# Designing an antibody Fv against ATP synthase subunit delta

The target is ATP synthase subunit delta from the Microgenomates group.

Target sequence: MDENKVAPTIIGVVSSVETNEEQRRKIKDKALQIFDLKSADFRFSVDKTLIGGFVLLYKSMVLDLSIKRKLSEMV

Starting heavy chain (HC) and light chain (LC), each numbered sequentially: VH: QVQLVQSGAEVKKPGESVKVSCKASGYTSRIYYMHWVRQAPGQGLEWMGWIRNPFDEIQYNEKFKGRVTITADKSTSTAYMELSSLRSEDTAVYYCARTSNGKEYWGQGTTVTVSS VL: DIQMTQSPSSLSASVGDRVTITCKASQNVNKLLAWYQQKPGKAPKLLISSASTLQSGVPSRFSGSGSGTDFTLTISSLQPEDFATYFCQQSEDDPLTFGQGTKVEIK

The two are predicted to dock like this:
């Protein structure tokens, strides 16, 4: 018997700006590649304070690819 | 400066439930995890689960699945952890911990005593 | 679940001593390993993240090293305020798990 999990694999994406379908597809493909996953449910939100780029959230992992983070690392 | 203030100590009987609150103040980040971690007397730390903004995603430690419920009220910046069907081994200090933007903050802890 | 095993469980040391605490993971956790300090009646305090990244405000006598399964916390010259219990914690996979703790006491 195949048991389905109640909570499927979910990846959160917080982008610096609103995204269109093509941008979302590219982000999804990259996220699946980074986390070595075949598929996932994606949820998108916007946070302009990131300045540029995006943040990926998967389980307890945070992959911060934002311009805000890169600027804070330079100082 | 973020501060996390938890609700006060509780004394419970086996079979009851407890709901611990954790209010965050002085903080505006929209990307964060709120973790719940407990510590039995003289013992180590045990992760119970997290709730994450954005999306209000929740993950539980399987050990507690079915007995623990983690929620949040964004209007009051308060997170909650409810543990049901209490047993004496649930006697512990319960902590909330918030992680965001590479920083981590802990509440002061809430002592829950389960005794007959 | 990834099990974290610390050594030793306790130790006695004098002010000025070099203290080394080890942490072993049952599986590869890459560098996703944190070290915490906890004093009686207080919440844990994050000292080191990502195996070796010293947190802001933490004295430079604390250092961390390792990757994979074997990790070390070192206090180069123990101070009176360092008598506490230390925990490692992995964040590679859920559930997040802690080592059992190492109590550092006055000799």

All structures and changes in binding described here are computed predictions, not measurements.

## CDR-L3, CDR-H1 and CDR-H2

What does LC D94N do to the starting design, the first template?

It is predicted to be deleterious. LC D94, in CDR-L3, hydrogen-bonds to S60 in a target loop, and the variant cannot be placed reliably on the target. Asparagine has nearly the same shape, which suggests that the charged carboxylate matters here.

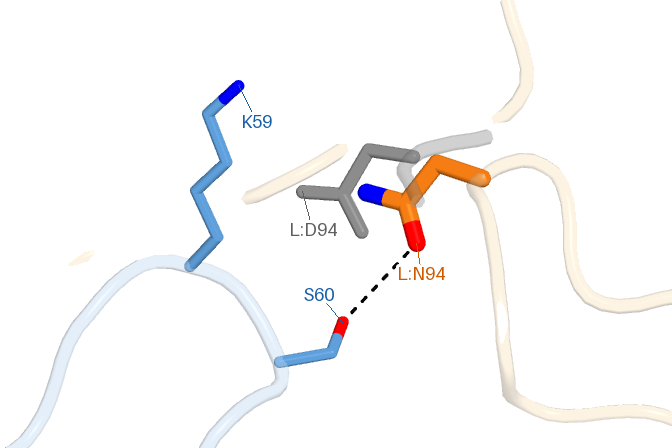
LC D94N beside target K59 and S60, with the old side chain gray, the new one orange and target residues blue. Throughout, dashed lines are the polar contacts of just the one model drawn; the text follows the consensus of the predictions, so the two can differ.

How does HC R30G + HC F55S + LC S91A fare?

Predicted affinity falls. In the template, HC F55 lies against target G12, R43, F44 and S45, HC R30 grazes target D47, and LC S91 has no lasting contact. The variant's binding mode is uncertain. Losing the phenyl ring is a plausible cause, though this step does not isolate it.

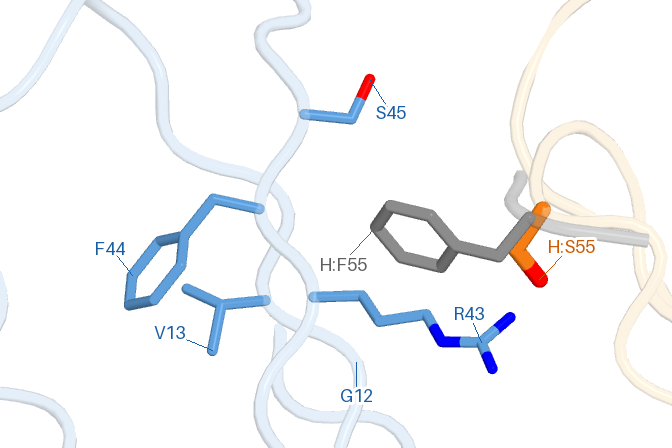
HC F55S, overlaid on the template's pose, near target G12, R43, F44 and S45.

What comes of HC R30Y + HC I31W + HC Y33F in CDR-H1?

Predicted affinity is lower, and no dependable pose emerges. HC I31 occupies a hydrophobic patch of target V14, L50, V55 and L57, where tryptophan may be too bulky. HC Y33 hydrogen-bonds to the target K59 backbone, and phenylalanine lacks its hydroxyl.

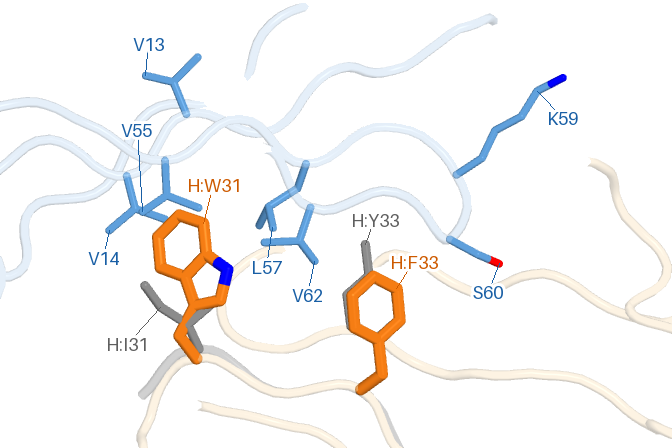
HC I31W + HC Y33F, overlaid on the template's pose, with target V14, V55, L57, K59 and S60.

And LC D94A?

This too is predicted to be deleterious, with no clear placement on the target. Alanine's methyl group cannot reproduce the aspartate's hydrogen bond to target S60. As with asparagine, the missing carboxylate may be responsible.

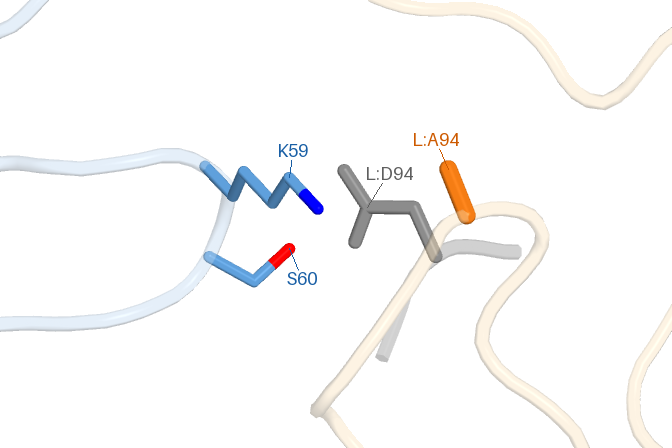
LC D94A next to target K59 and S60.

What happens with HC R30P + LC D94N?

Predicted affinity falls, and the pose is again unresolved. Proline replaces an arginine that only brushes target D47 and may constrain CDR-H1. Because LC D94N is already unfavorable alone, the proline's own effect is unknown.

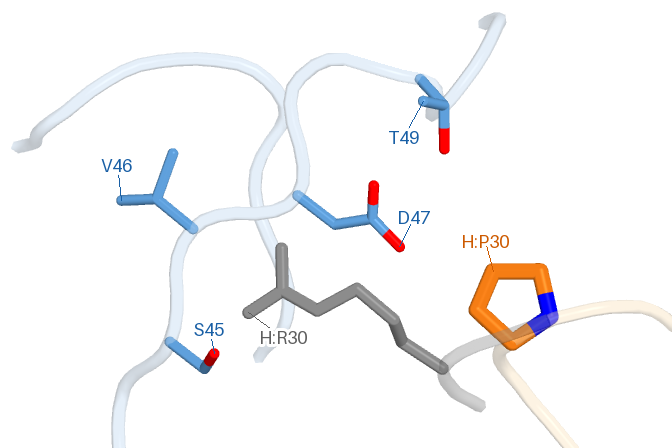
HC R30P near target S45, V46, D47 and T49.

How does HC R52Q affect the design?

It is predicted to be beneficial, and the variant becomes the template. In CDR-H2, the arginine rests on target L57 and hydrogen-bonds to the target K59 backbone, whereas glutamine just skims L57. HC Y33 also loses its bond to that backbone, while LC L32 gains contact with the lysine. Removing a positive charge near target K59 may outweigh the lost bonds.

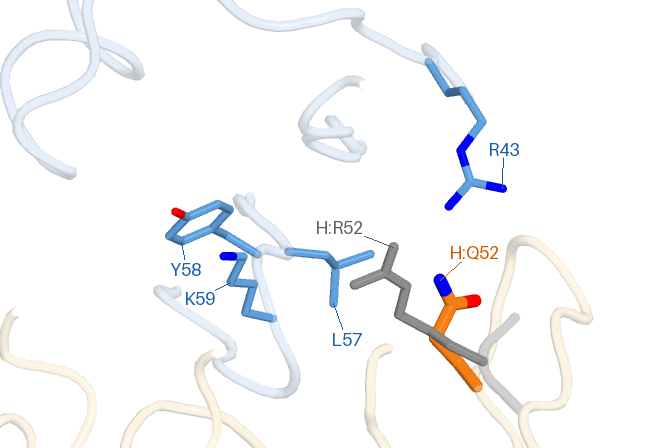
HC R52Q among target R43, L57, Y58 and K59.

What follows from HC I31M + HC Q52E?

Predicted affinity falls sharply, and the variant has no trustworthy pose. Flexible methionine may fit the hydrophobic patch less snugly than isoleucine, and glutamate may put a charge beside nonpolar target L57. Either could contribute.

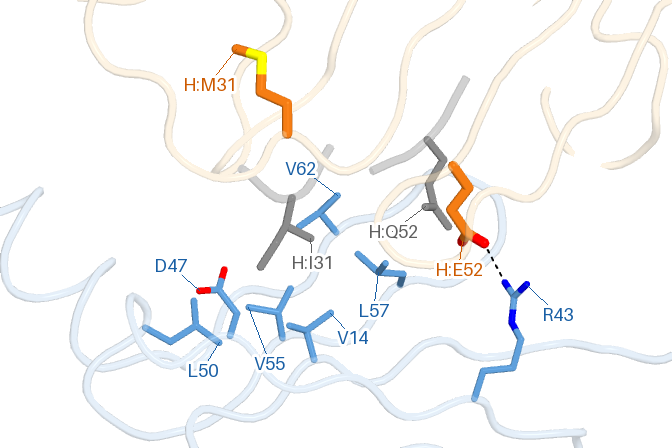
HC I31M + HC Q52E with target V14, R43, L50, V55 and L57.

## CDR-H3 and the loops facing the target's strands

What is the effect of HC G102L + LC L96H?

Predicted affinity rises, and both mutations join the template. HC G102, in CDR-H3, shares a backbone hydrogen bond with target V62, while the leucine at this stage only grazes target R69. LC position 96 lightly touches target S60 either way. These contacts do not explain the gain.

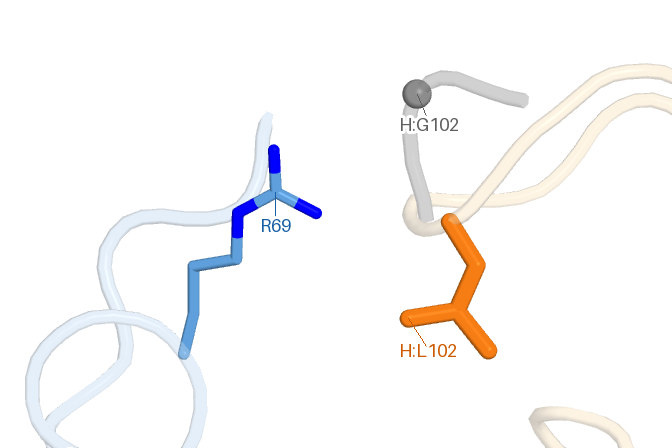
HC G102L near target R69, with the old binder overlaid on the new pose.

Where does HC I31V + HC F55H lead?

Predicted affinity is much lower. The shorter valine keeps target V14, V55 and L57 but loses L50. Histidine hydrogen-bonds to target S45 but gives up packing on V14, F44 and L57 and a backbone hydrogen bond to R43. The salt bridge from HC R30 to target D47 also disappears. Reduced hydrophobic coverage is a likely cause.

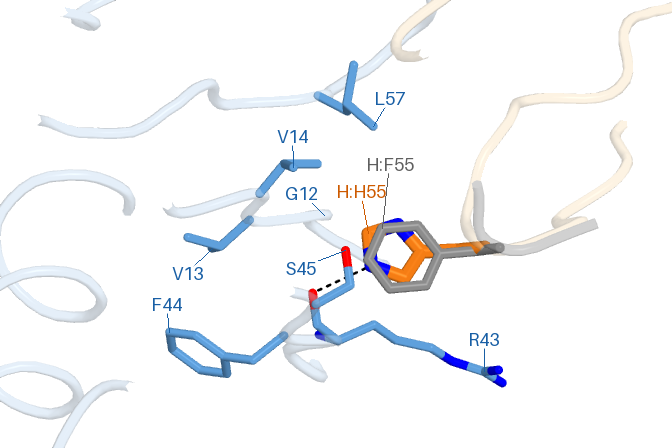
HC F55H with target G12, V14, R43, F44, S45 and L57.

What about HC R30T + HC P54F + HC S100A?

The step is predicted to be beneficial, and all three mutations enter the template. Where proline touches only target V14, HC F54 also covers S45 and D47. HC T30 forfeits the salt bridge to target D47, and HC position 100 still just brushes target V62.

Elsewhere, hydrogen bonds form from HC S29 to target D64, from HC T99 to the target S60 backbone, and between the backbones of HC N101 and target V62. These gains apparently outweigh HC I31 losing target L50 and HC F55 losing target G12 and F44.

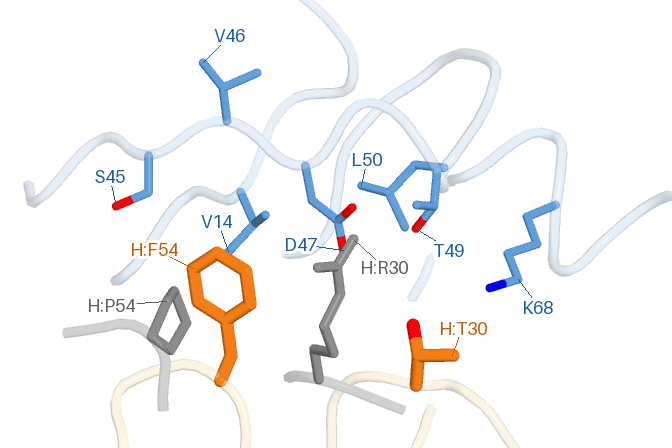
HC P54F + HC R30T beside target V14, S45, D47, L50 and K68.

What does the reversion HC F54P show?

Predicted affinity falls, so phenylalanine stays. Proline again reaches only target V14. HC I31 and HC F55 recover the contacts just lost, but the HC S29 and HC T99 hydrogen bonds vanish, as does HC Q52 packing on target L57. This single mutation isolates a benefit of the ring, which may help seat the neighboring loops.

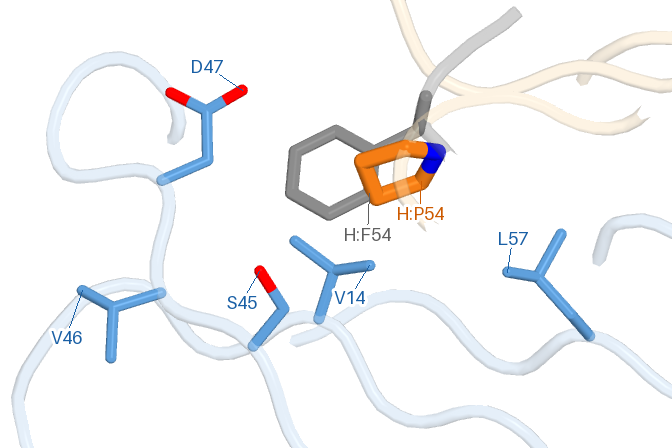
HC F54P near target V14, S45, D47 and L57.

## The light chain beside target Y58 to M61

How does the template respond to HC Y27L + LC L32F?

The pair is predicted to be strongly deleterious. HC Y27 leans on target S72 in a helix, a contact leucine does not keep. LC F32 retains target Y58 and K59 and adds M61, while HC F55 gains target L57. The lost helix contact or a poorly accommodated LC ring may outweigh this extra packing.

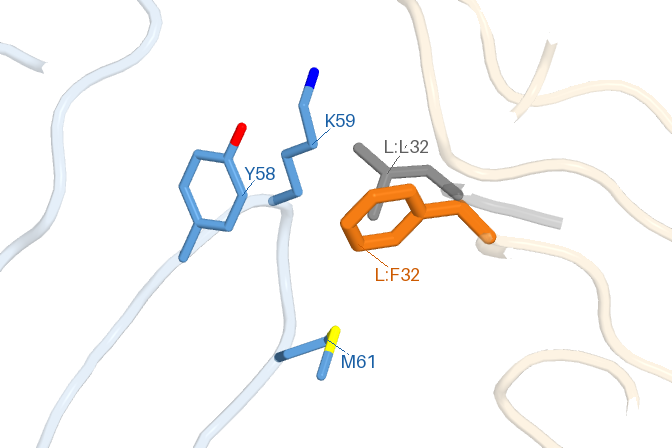
LC L32F against target Y58, K59 and M61.

What does HC Q52E + LC S50L + LC S91Y change?

Predicted affinity is lower. Both LC serines make only glancing contacts, whereas their replacements settle against target M61, as does HC L102. Glutamate stays against target L57, which HC F55 now also meets. Burying that charge may cost more than the packing returns, but HC Q52E is never tested alone.

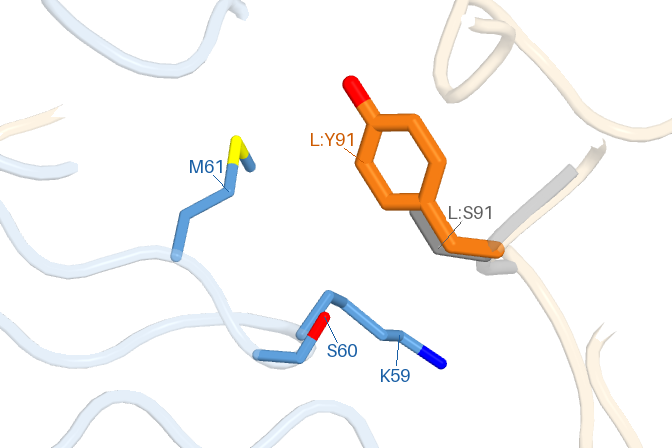
LC S91Y beside target K59, S60 and M61.

## The heavy chain along target R43 to S45 and S60 to D64

What results from HC S29R + HC F55Q + HC T99Q?

Predicted affinity falls steeply. Arginine trades the serine's bond with target D64 for a backbone hydrogen bond to target K68, bringing like charges together. HC Q55 only skims target S45, and HC Q99 loses the bond to the target S60 backbone. HC I31, Y33 and Q52 all leave target L57, so the damage probably has several sources.

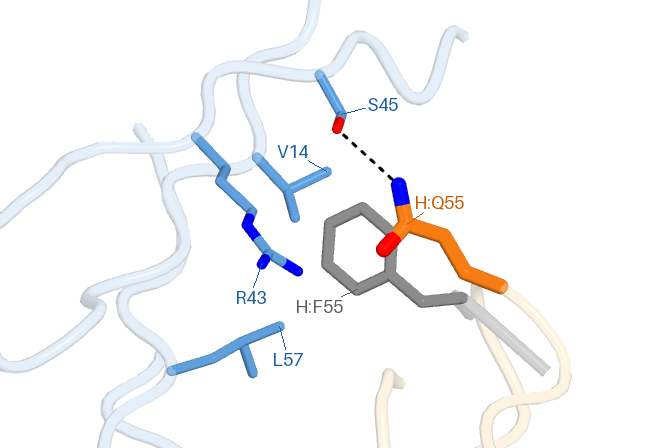
HC F55Q with target V14, R43, S45 and L57.

How does HC Y33F + LC S50G + LC S91G compare with the template?

Its predicted affinity is far lower. Phenylalanine keeps the tyrosine's contacts with target L57, S60 and V62, and the glycines shed only faint contacts with target M61 and S60. The contacts leave so large a loss unexplained, although the missing hydroxyl or looser LC loops might contribute.

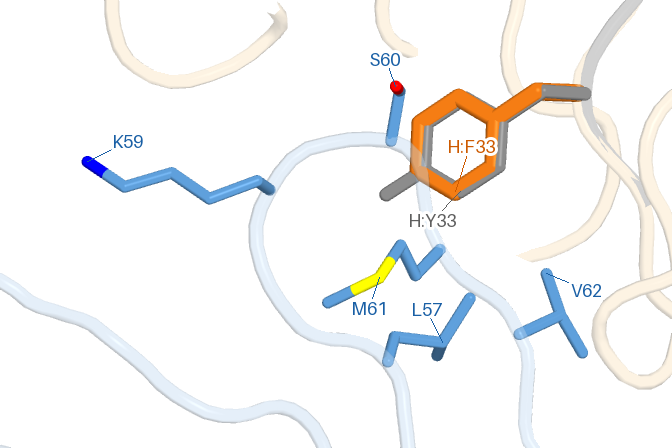
HC Y33F among target L57, S60, M61 and V62.

What does HC N101R do on its own?

It is predicted to be highly deleterious. Asparagine pairs its backbone with target V62, hydrogen-bonds to the D64 backbone and rests against D64 and R69. Arginine forms a salt bridge with target D64 but loses both hydrogen bonds, and those from HC S29, T99 and L102 go too. Despite new contacts from HC T30 and F55, the longer side chain seems to disrupt a more valuable network.

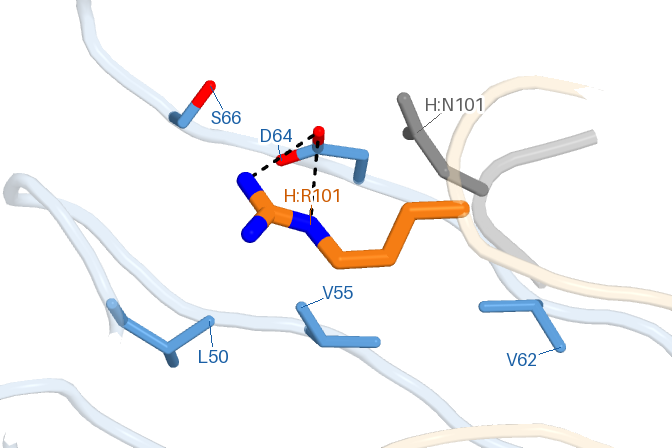
HC N101R near target V62, D64 and S66, with the old binder overlaid on the new pose.

And HC M34E + HC F55M + HC L102G?

Predicted affinity falls a long way. HC M55 keeps target R43 but exchanges V14 and S45 for G12 and L57. Glycine loses the backbone bond to target V62 and the packing on L63 that leucine makes in this template, and the HC S29 and T99 bonds also break. HC position 34 has no stable target contact, though a charge there might disturb the antibody's core.

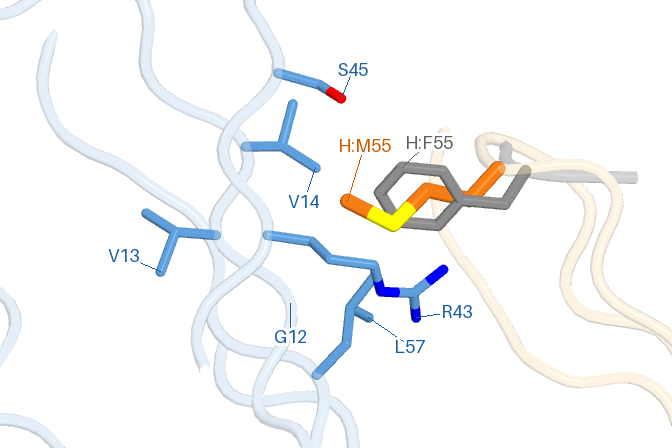
HC F55M near target G12, V14, R43, S45 and L57.

## The whole interface

The best design carries HC R30T + HC R52Q + HC P54F + HC S100A + HC G102L + LC L96H. Its predicted affinity is much higher than the starting design's, and its interface is modelled with moderate confidence.

Final sequence: VH: QVQLVQSGAEVKKPGESVKVSCKASGYTSTIYYMHWVRQAPGQGLEWMGWIQNFFDEIQYNEKFKGRVTITADKSTSTAYMELSSLRSEDTAVYYCARTANLKEYWGQGTTVTVSS VL: DIQMTQSPSSLSASVGDRVTITCKASQNVNKLLAWYQQKPGKAPKLLISSASTLQSGVPSRFSGSGSGTDFTLTISSLQPEDFATYFCQQSEDDPHTFGQGTKVEIK

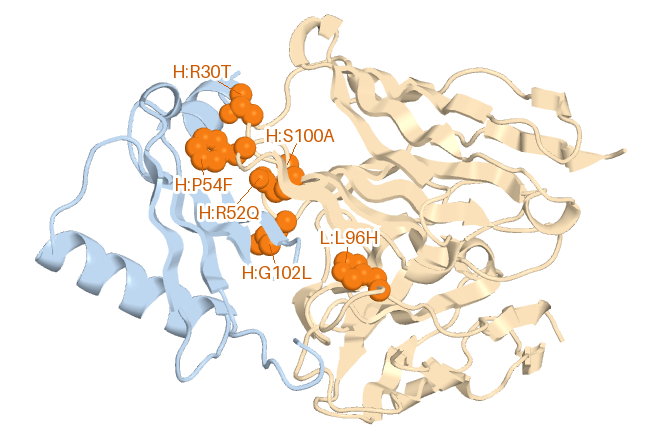
The final complex, with the target pale blue, the binder pale orange and side chains that differ from the start as orange spheres.

What does this target want from a binder?

The predictions favor hydrophobic cover for its strands: isoleucine at HC 31 on target V14, V55 and L57, tyrosine at HC 33 on L57 and V62, and phenylalanines at HC 54 and 55 over V14 and S45. Beside target L57, they favor neutral glutamine over arginine at HC 52.

They also favor compact polar residues at HC 29, 99 and 101 that hydrogen-bond along target S60 to D64, joined by the backbone of HC L102. Around these, HC Y27 meets target S72, LC L32 meets target Y58 and K59, and HC E57 and LC E92 form salt bridges with target R43 and K59, respectively.

Single mutations argue against proline at HC 54, arginine at HC 101 and, at least in the starting design, removing the aspartate at LC 94. Replacing HC I31, Y33 or F55 is also disfavored, though that evidence comes only from combined mutations.